# Designing a nanobody against a recombinase catalytic domain

The target is a resolvase/invertase-type recombinase catalytic domain-containing protein from Eubacteriales.

Target sequence: MSRCCIYCRIGGTANEPNQIAMNSQLEMLRKAAEDLGLTVVAEVTVFESGTDLQRQSIKTLIRDGKHGVYDCVLIVDPSSLLRSAEGCTLIGQKLNRHGIRVYTPQGKIQLAPPHAFFYSRYHKEGENDFGPGK

Starting nanobody, numbered sequentially rather than by an antibody scheme: QVQLVESGGGLVQAGGSLRLSCAASGFTGDIIKMRWYRQAPGKEREWVAAISTSDGDTYYADSVKGRFTISRDNAKNTVYLQMNSLKPEDTAVYYCNVLVRGGEYDFENYWGQGTQVTVSA

Co-folded model of the target and the binder:
């Protein structure tokens, strides 16, 4: 049974409407994890812009996947990770490098297409930010 | 058929040491990470340590840094966990895990049966 990290992002501030939306997204993903037969071992909830590739929550997500804290990520849809297709592909490639599968409530998805596209700076940021924590 | 054979668990006094080993055989594809997890009674299984097979980099959970050391015998596909300065809260069943890559998007986690570590006060 795959060990899953639920990742929820709401854009904007942690105000009452956004907290209600966060709770709704989180409850939906918990039910989806059960339906998919995934064991939830972590839940990440953040109020962050979906346009910032340098978000700490994404860096932590990739690091924990690299370490083996979880085996897959469960999100509502790819825009939870980043609102640009190129950025989602880059995040998907980092997750795939470490054997981390991505799920939505509808099932497993691929964020990295067969013909991968890289920004030259992507590896430089990733290596520096995700260097060994020892 | 993949087999993970764990050994080295037991009963030890607080402050003592144990060394766990796990031998992996029968796999197809590339082992890319070897890891240790633990599960205390009534708790979820948690990650303890990992070693990457490509570069030998090691990673540790904060709760064990400085006390535990993961290492690997490259020739034998065997991973070790040296556990020093053991505390009662380290009491758990310890599981070996290997991550195997069969293809670009094809991964499999294999788990050992676990070995009990008990640390008495």
């Amino acid at each position: 049974m795959s060990r899953c990290c639920i990742y929820c992002r709401i854009g904007g501030t942690a105000n009452e409407p956004n907290q209600i939306a966060m709770n709704s997204q989180l409850e939906m993903l918990r039910k989806a994890a059960e339906d998919l037969g995934l064991t939830v071992v972590a839940e990440v909830t953040v109020f962050e812009s979906g346009t910032d590739l340098q978000r700490q929550s994404i860096k932590t997500l990739i690091r924990d996947g690299k370490h083996g804290v979880y085996d897959c990520v469960l999100i509502v849809d790819p825009s939870s990770l980043l609102r640009s297709a190129e950025g989602c592909t880059l995040i998907g490639q980092k997750l795939n490098r470490h054997g981390i599968r991505v799920y939505t409530p509808q099932g497993k998805i691929q964020l990295a297409p067969p013909h991968a596209f890289f920004y030259s700076r992507y590896h430089k940021e990733g290596e520096n930010d995700f260097g060994p924590g020892k | 058929q993949v087999q993970l054979v764990e050994s080295g668990g037991g009963l030890v006094q607080a402050g003592g040491s144990l060394r766990l080993s796990c031998a992996a055989s029968g796999f197809t594809g590339d082992i890319i990470k070897m890891r240790w997890y633990r599960q205390a009674p009534g708790k979820e299984r948690e990650w303890v340590a990992a070693i990457s097979t490509s570069d030998g980099d090691t990673y540790y959970a904060d709760s064990v840094k400085g006390r535990f050391t993961i290492s690997r015998d490259n020739a034998k596909n065997t991973v070790y966990l040296q556990m020093n300065s053991l505390k009662p809260e380290d009491t758990a069943v310890y599981y070996c895990n290997v991550l195997v890559r069969g293809g670009e998007y094809d991964f499999e986690n294999y788990w050992g049966q676990g070995t009990q570590v008990t640390v008495s006060a």

Every structure here is computed, and effects on binding are judged from those models rather than measured.

## CDR3 beside target D71

Step 1. Binder L99, in CDR3, only grazes target H98 and G99. What does L99->R do?

Prediction: The modelled interface improves, and this becomes the working design. R99 forms a salt bridge with target D71 and hydrogen bonds to the backbone of target D71 and G99, probably using polar groups that leucine cannot engage. The pose also shifts, and binder K33 gains hydrogen bonds to the backbone of target G65 and H98.

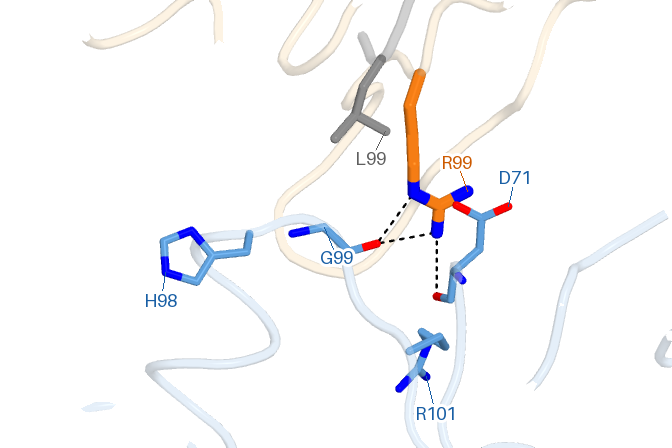
L99->R near target D71, H98, G99 and R101, with the old side chain gray, the new one orange and target residues blue. Here and below, any dashes link polar atoms that lie close in one sampled model; the description keeps to bonds found in a majority of the models.

## CDR2 over target K66 and H67

Step 2. Binder S52 has no stable contact, while Y59 lies against target K66 and H67 and hydrogen-bonds to that lysine. What follows from S52->V + Y59->G?

Prediction: Together they improve the modelled interface, and both are kept. V52 rests on target K66, G59 hardly reaches target H67, and binder K33 gains a bond to the K66 backbone. Removing the ring may let the binder settle differently, but the replacements cannot be credited separately.

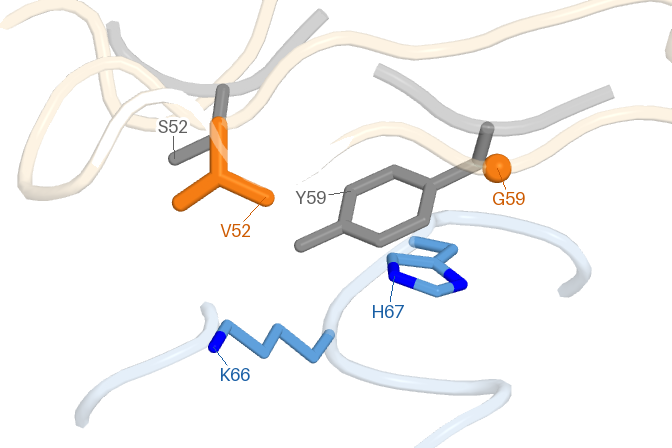
S52->V + Y59->G beside target K66 and H67.

## The CDR3 tip along target N96 and Q110

Step 3. Binder T58 brushes target H67, and binder Y105 lies against target N96 and Q110. How does T58->H + Y105->W fare?

Prediction: The modelled interface is about the same, so neither is kept. H58 remains peripheral. W105 adds contact with target A112 and a hydrogen bond from its backbone to target R101, without evident benefit.

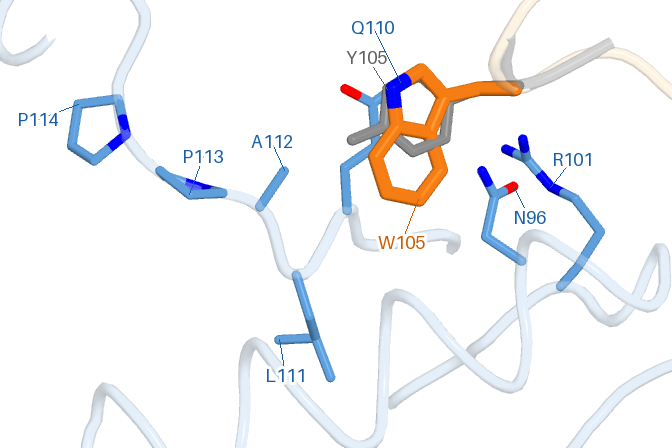
Y105->W among target N96, R101, Q110 and A112.

Step 4. What if the ring against target N96 and Q110 gives way to an amide, with Y105->Q alone?

Prediction: Little changes in the modelled interface, and the working design retains Y105. Q105 still touches target Q110 and hydrogen-bonds to target R101. Polar contacts may offset the lost packing, so an aromatic ring seems dispensable here.

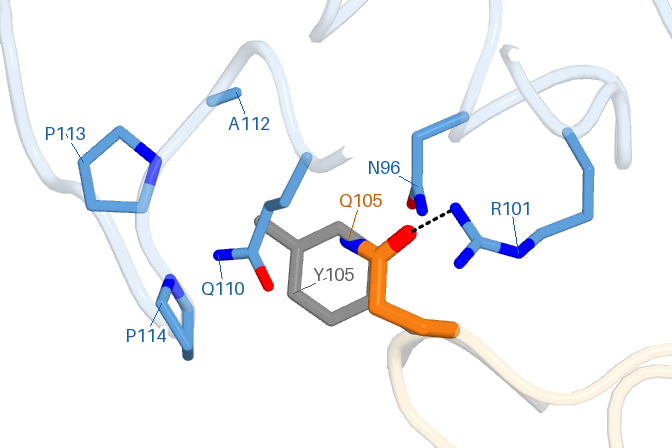
Y105->Q near target N96, R101 and Q110.

Step 5. Binder E104 hydrogen-bonds through its backbone to target N96. What comes of reversing its charge with E104->R?

Prediction: The modelled interface holds roughly steady, and E104 stays. Arginine makes the same backbone bond, which probably explains the indifference to charge.

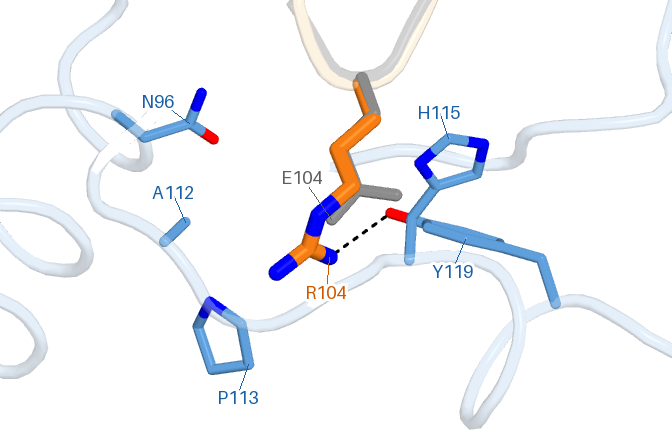
E104->R near target N96, P113 and H115, with the old binder laid onto the new pose.

## CDR1 and CDR3 around target D71, H98 and G99

Step 6. Binder R99 pairs with target D71 and bonds to the target backbone, but also sits near the positive target R101. What does R99->E do?

Prediction: The modelled interface deteriorates sharply, and R99 stays. E99 only skims target H98 and G99, and binder N109 loses its hydrogen bond to target D71. Pairing with that aspartate appears to matter much more than relieving any repulsion from target R101.

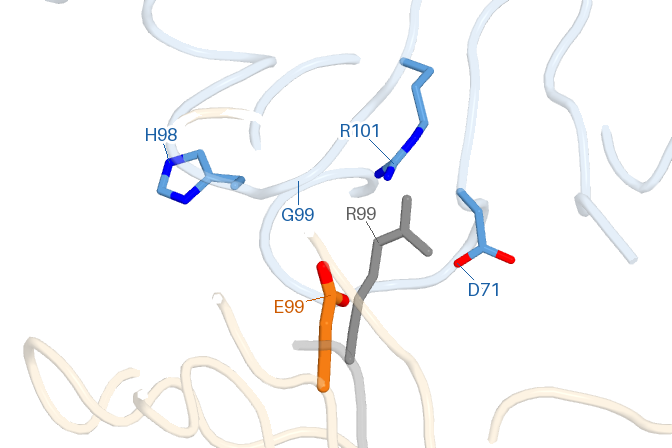
R99->E beside target D71, H98, G99 and R101.

Step 7. Binder I32, in CDR1, touches target H98, and binder A50, in CDR2, touches target H67. What is the effect of I32->L + A50->L?

Prediction: The pair is dropped because the modelled interface deteriorates. L50 still meets target H67, but L32 makes only glancing contact. The pose shifts, and binder R35 loses its hold on target G68. Extra bulk at position 50 may displace the binder, though neither replacement is tested alone.

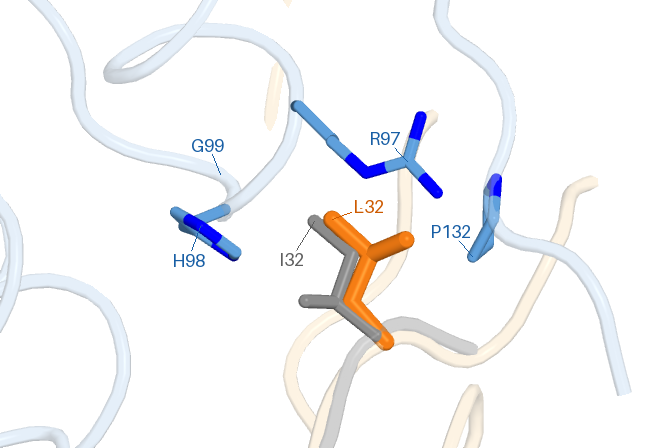
I32->L near target R97, H98 and G99, with the old binder laid onto the new pose.

Step 8. Binder F107 spreads across target N96, G99 and R101, and its backbone bonds to that arginine. How does F107->T compare?

Prediction: With threonine the modelled interface deteriorates, so F107 remains. T107 touches target G99 and bonds to its backbone, but loses target N96 and R101. A small polar group apparently cannot make up for the ring's broad coverage.

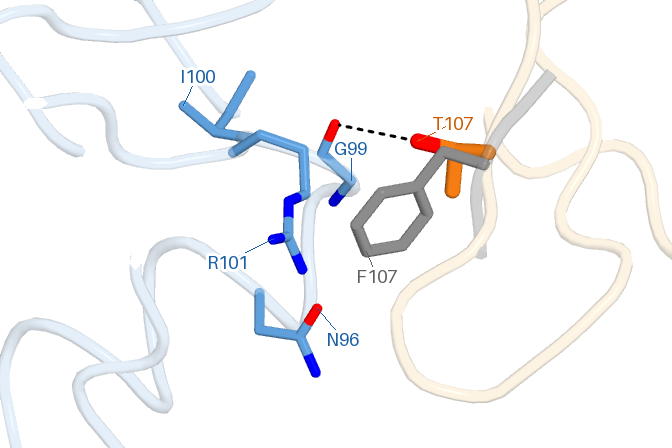
F107->T against target N96, G99, I100 and R101.

Step 9. Binder K33, in CDR1, hydrogen-bonds to the backbone of target G65, K66 and H98. What happens with K33->W?

Prediction: A large deterioration of the modelled interface leaves K33 in place. W33 leans on target G68 and H98 without those bonds, and binder R99 and N109 both lose hydrogen bonds to target D71. A rigid ring probably cannot reach the backbone carbonyls as a slender, flexible donor can.

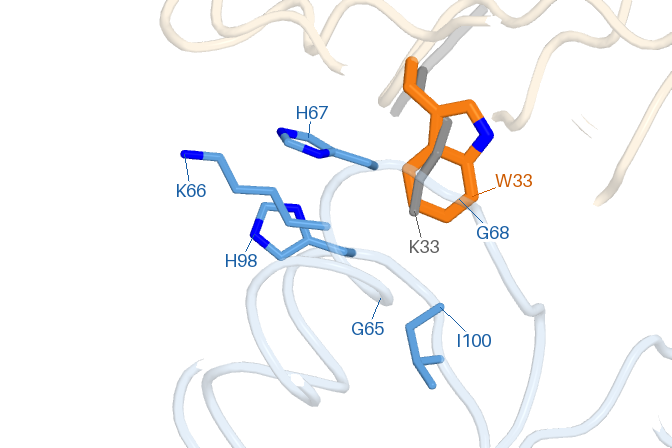
K33->W among target G65, K66, G68 and H98.

Step 10. Binder R99 engages target D71 and G99. What does a small, uncharged side chain do there, as in R99->V?

Prediction: The modelled interface deteriorates greatly, and valine is discarded. V99 finds no lasting contact. Since leucine, glutamate and valine all trail arginine, the likely requirement is reach combined with positive charge and hydrogen bond donors.

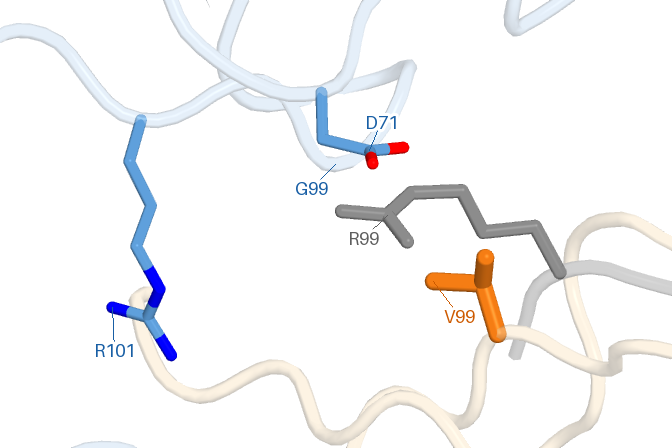
R99->V near target D71, G99 and R101.

## The binder loops from target K66 to R101

Step 11. Binder K33 bonds to the backbone of target G65, K66 and H98. Binder D57 pairs with target K66 and bonds to H67, while the binder's E104 backbone bonds to target N96. What results from K33->Y + D57->Y + E104->N?

Prediction: The modelled interface deteriorates severely, and none is kept. The binder cannot be placed reliably, so its new contacts are unknown. Putting rings in place of K33 and D57 is a plausible cause, but the individual effects are unresolved.

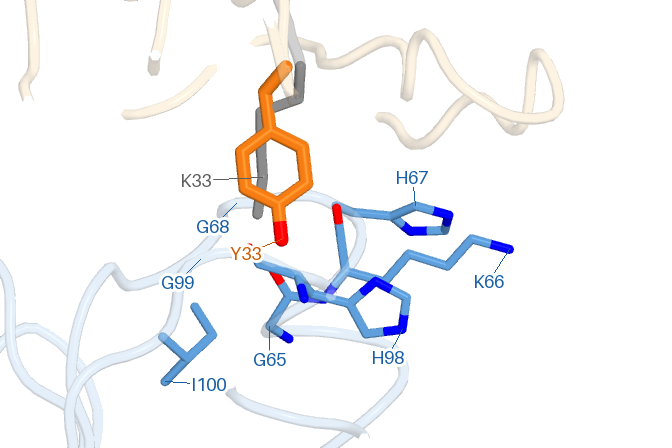
K33->Y near target G65, K66 and H98, with the variant laid onto the earlier design's pose.

Step 12. Binder K33 has those same backbone partners, and binder Y105 rests on target N96 and Q110. What about K33->Q + Y105->Q?

Prediction: The modelled interface comes out about level, leaving the working design unchanged. Q33 preserves bonds to the backbone of target K66 and H98, and Q105 contacts target R101 and Q110. This suggests that position 33 needs a flexible hydrogen bond donor more than a charge.

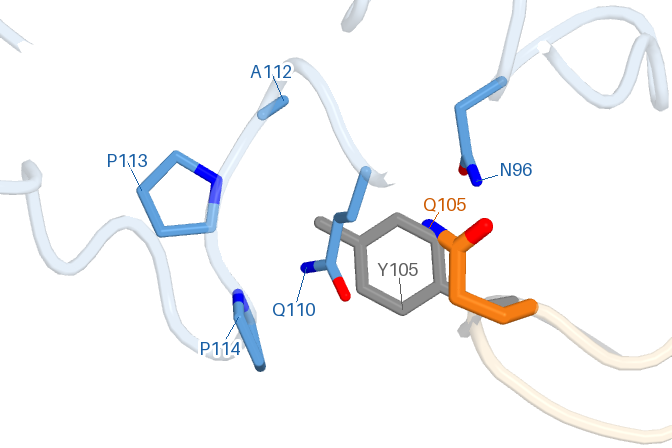
Y105->Q near target N96, Q110 and A112.

Step 13. Binder N109, late in CDR3, hydrogen-bonds to target D71. What does N109->P bring?

Prediction: Proline makes the modelled interface deteriorate markedly and is rejected. P109 has no persistent contact, and binder R99 loses its bond to the backbone of target D71. Proline cannot donate a hydrogen bond and may also distort the loop.

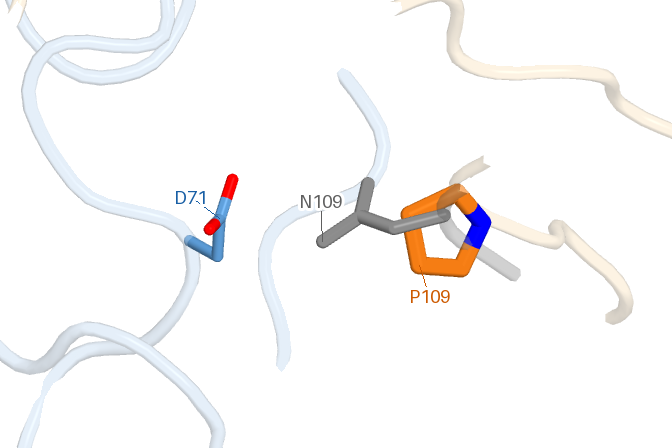
N109->P beside target D71.

Step 14. Binder D55 and D57 form salt bridges with target K66, and binder F107 covers target N96, G99 and R101. How does D55->V + D57->S + F107->L fare?

Prediction: The modelled interface deteriorates heavily, and the set is dropped. No dependable pose emerges from which to read contacts. Losing the acids around target K66 could be responsible, as could losing the ring at position 107.

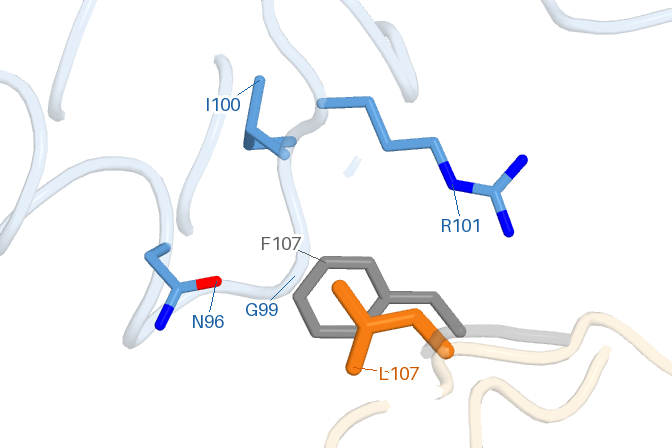
F107->L near target N96, G99 and R101, with the variant laid onto the earlier design's pose.

Step 15. Binder I32 touches target H98, binder S54 has no stable partner, and binder Y105 meets target N96 and Q110. What follows from I32->L + S54->E + Y105->Q?

Prediction: The modelled interface improves, and all three enter the working design. E54 forms a salt bridge with target R97, Q105 hydrogen-bonds to target R101, and L32 only brushes target R97, H98 and G99. The new charge pair is a plausible contributor, since Y105->Q alone changes little, but no variant isolates it.

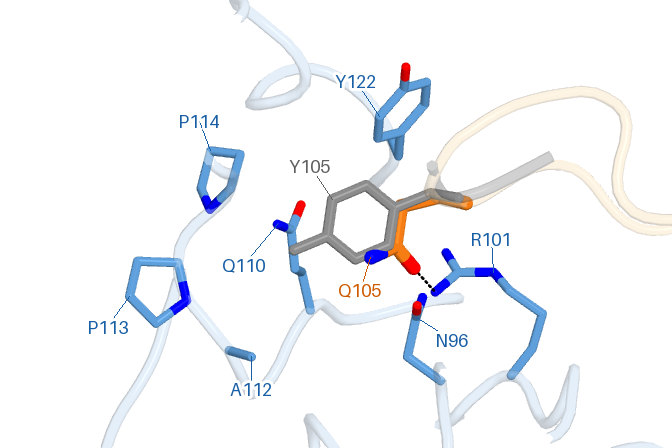
Y105->Q among target N96, R101, Q110 and P114.

## CDR1 and CDR2 around target K66

Step 16. Binder V52 rests against target K66. What does the larger side chain of V52->W do?

Prediction: The modelled interface deteriorates steeply, so V52 stays. W52 reaches target R97 and H98 as well as K66, while binder K33 loses contact with target G68. These contacts do not explain so large a drop, though crowding is possible.

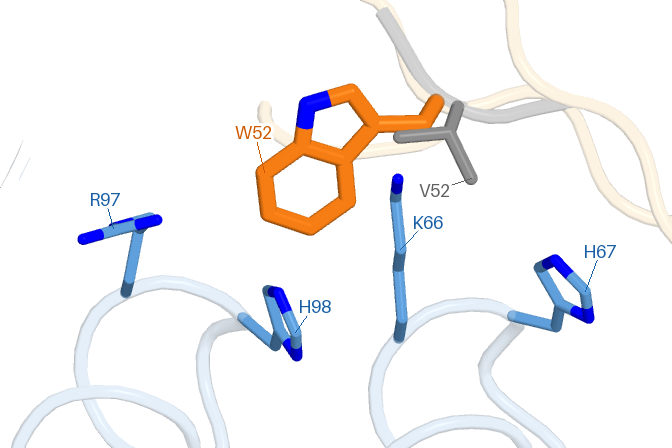
V52->W among target K66, H67, R97 and H98.

Step 17. Binder K33 bonds to the backbone of target G65, K66 and H98, and binder D57 engages target K66 and H67. What is the effect of K33->Q + D57->L?

Prediction: Here the modelled interface deteriorates, and neither is kept. Q33 retains bonds to the backbone of target K66 and H98, but L57 scarcely meets K66, and binder R99 loses its salt bridge to target D71. The tolerance of Q33 in step 12 points toward the loss of D57, although that step uses an earlier working design.

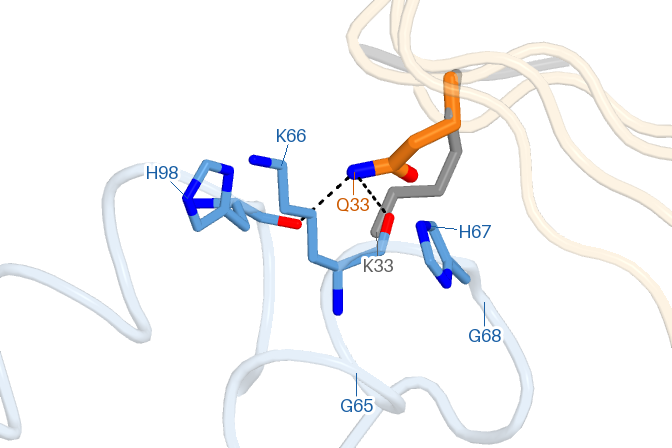
K33->Q near target G65, K66, G68 and H98.

## The whole interface

The best design is that of step 15, carrying I32->L + S52->V + S54->E + Y59->G + L99->R + Y105->Q. Its modelled interface is greatly improved over the start and is predicted with confidence.

Final sequence: QVQLVESGGGLVQAGGSLRLSCAASGFTGDILKMRWYRQAPGKEREWVAAIVTEDGDTGYADSVKGRFTISRDNAKNTVYLQMNSLKPEDTAVYYCNVRVRGGEQDFENYWGQGTQVTVSA

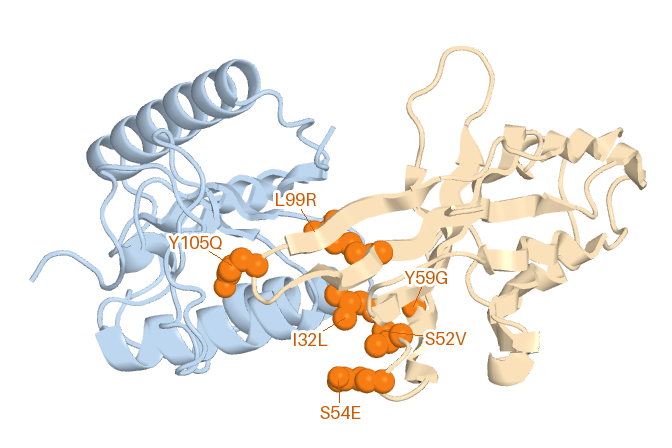
The final complex, with the target pale blue, the binder pale orange and side chains that differ from the start as orange spheres.

The predictions favor a binder that complements the target's charges and bonds to its exposed backbone. Target D71 is best served by arginine at binder position 99, supported by N109 and R35. Binder position 33 needs a flexible donor, with lysine retained and glutamine apparently tolerated. In CDR2, the favored design presents acids: D55 and D57 toward target K66, and E54 toward target R97.

For packing, the models prefer a broad ring at binder position 107 and compact valine at 52, while framework Y37 and W47 hold the target backbone at G68 and H67. Binder positions 104 and 105 are permissive. The changes to avoid are bulky rings at 33 or 52, aliphatic or acidic residues at 99, threonine at 107 and proline at 109. Removing the acids beside target K66 also looks unfavorable, though it is tried only alongside other replacements.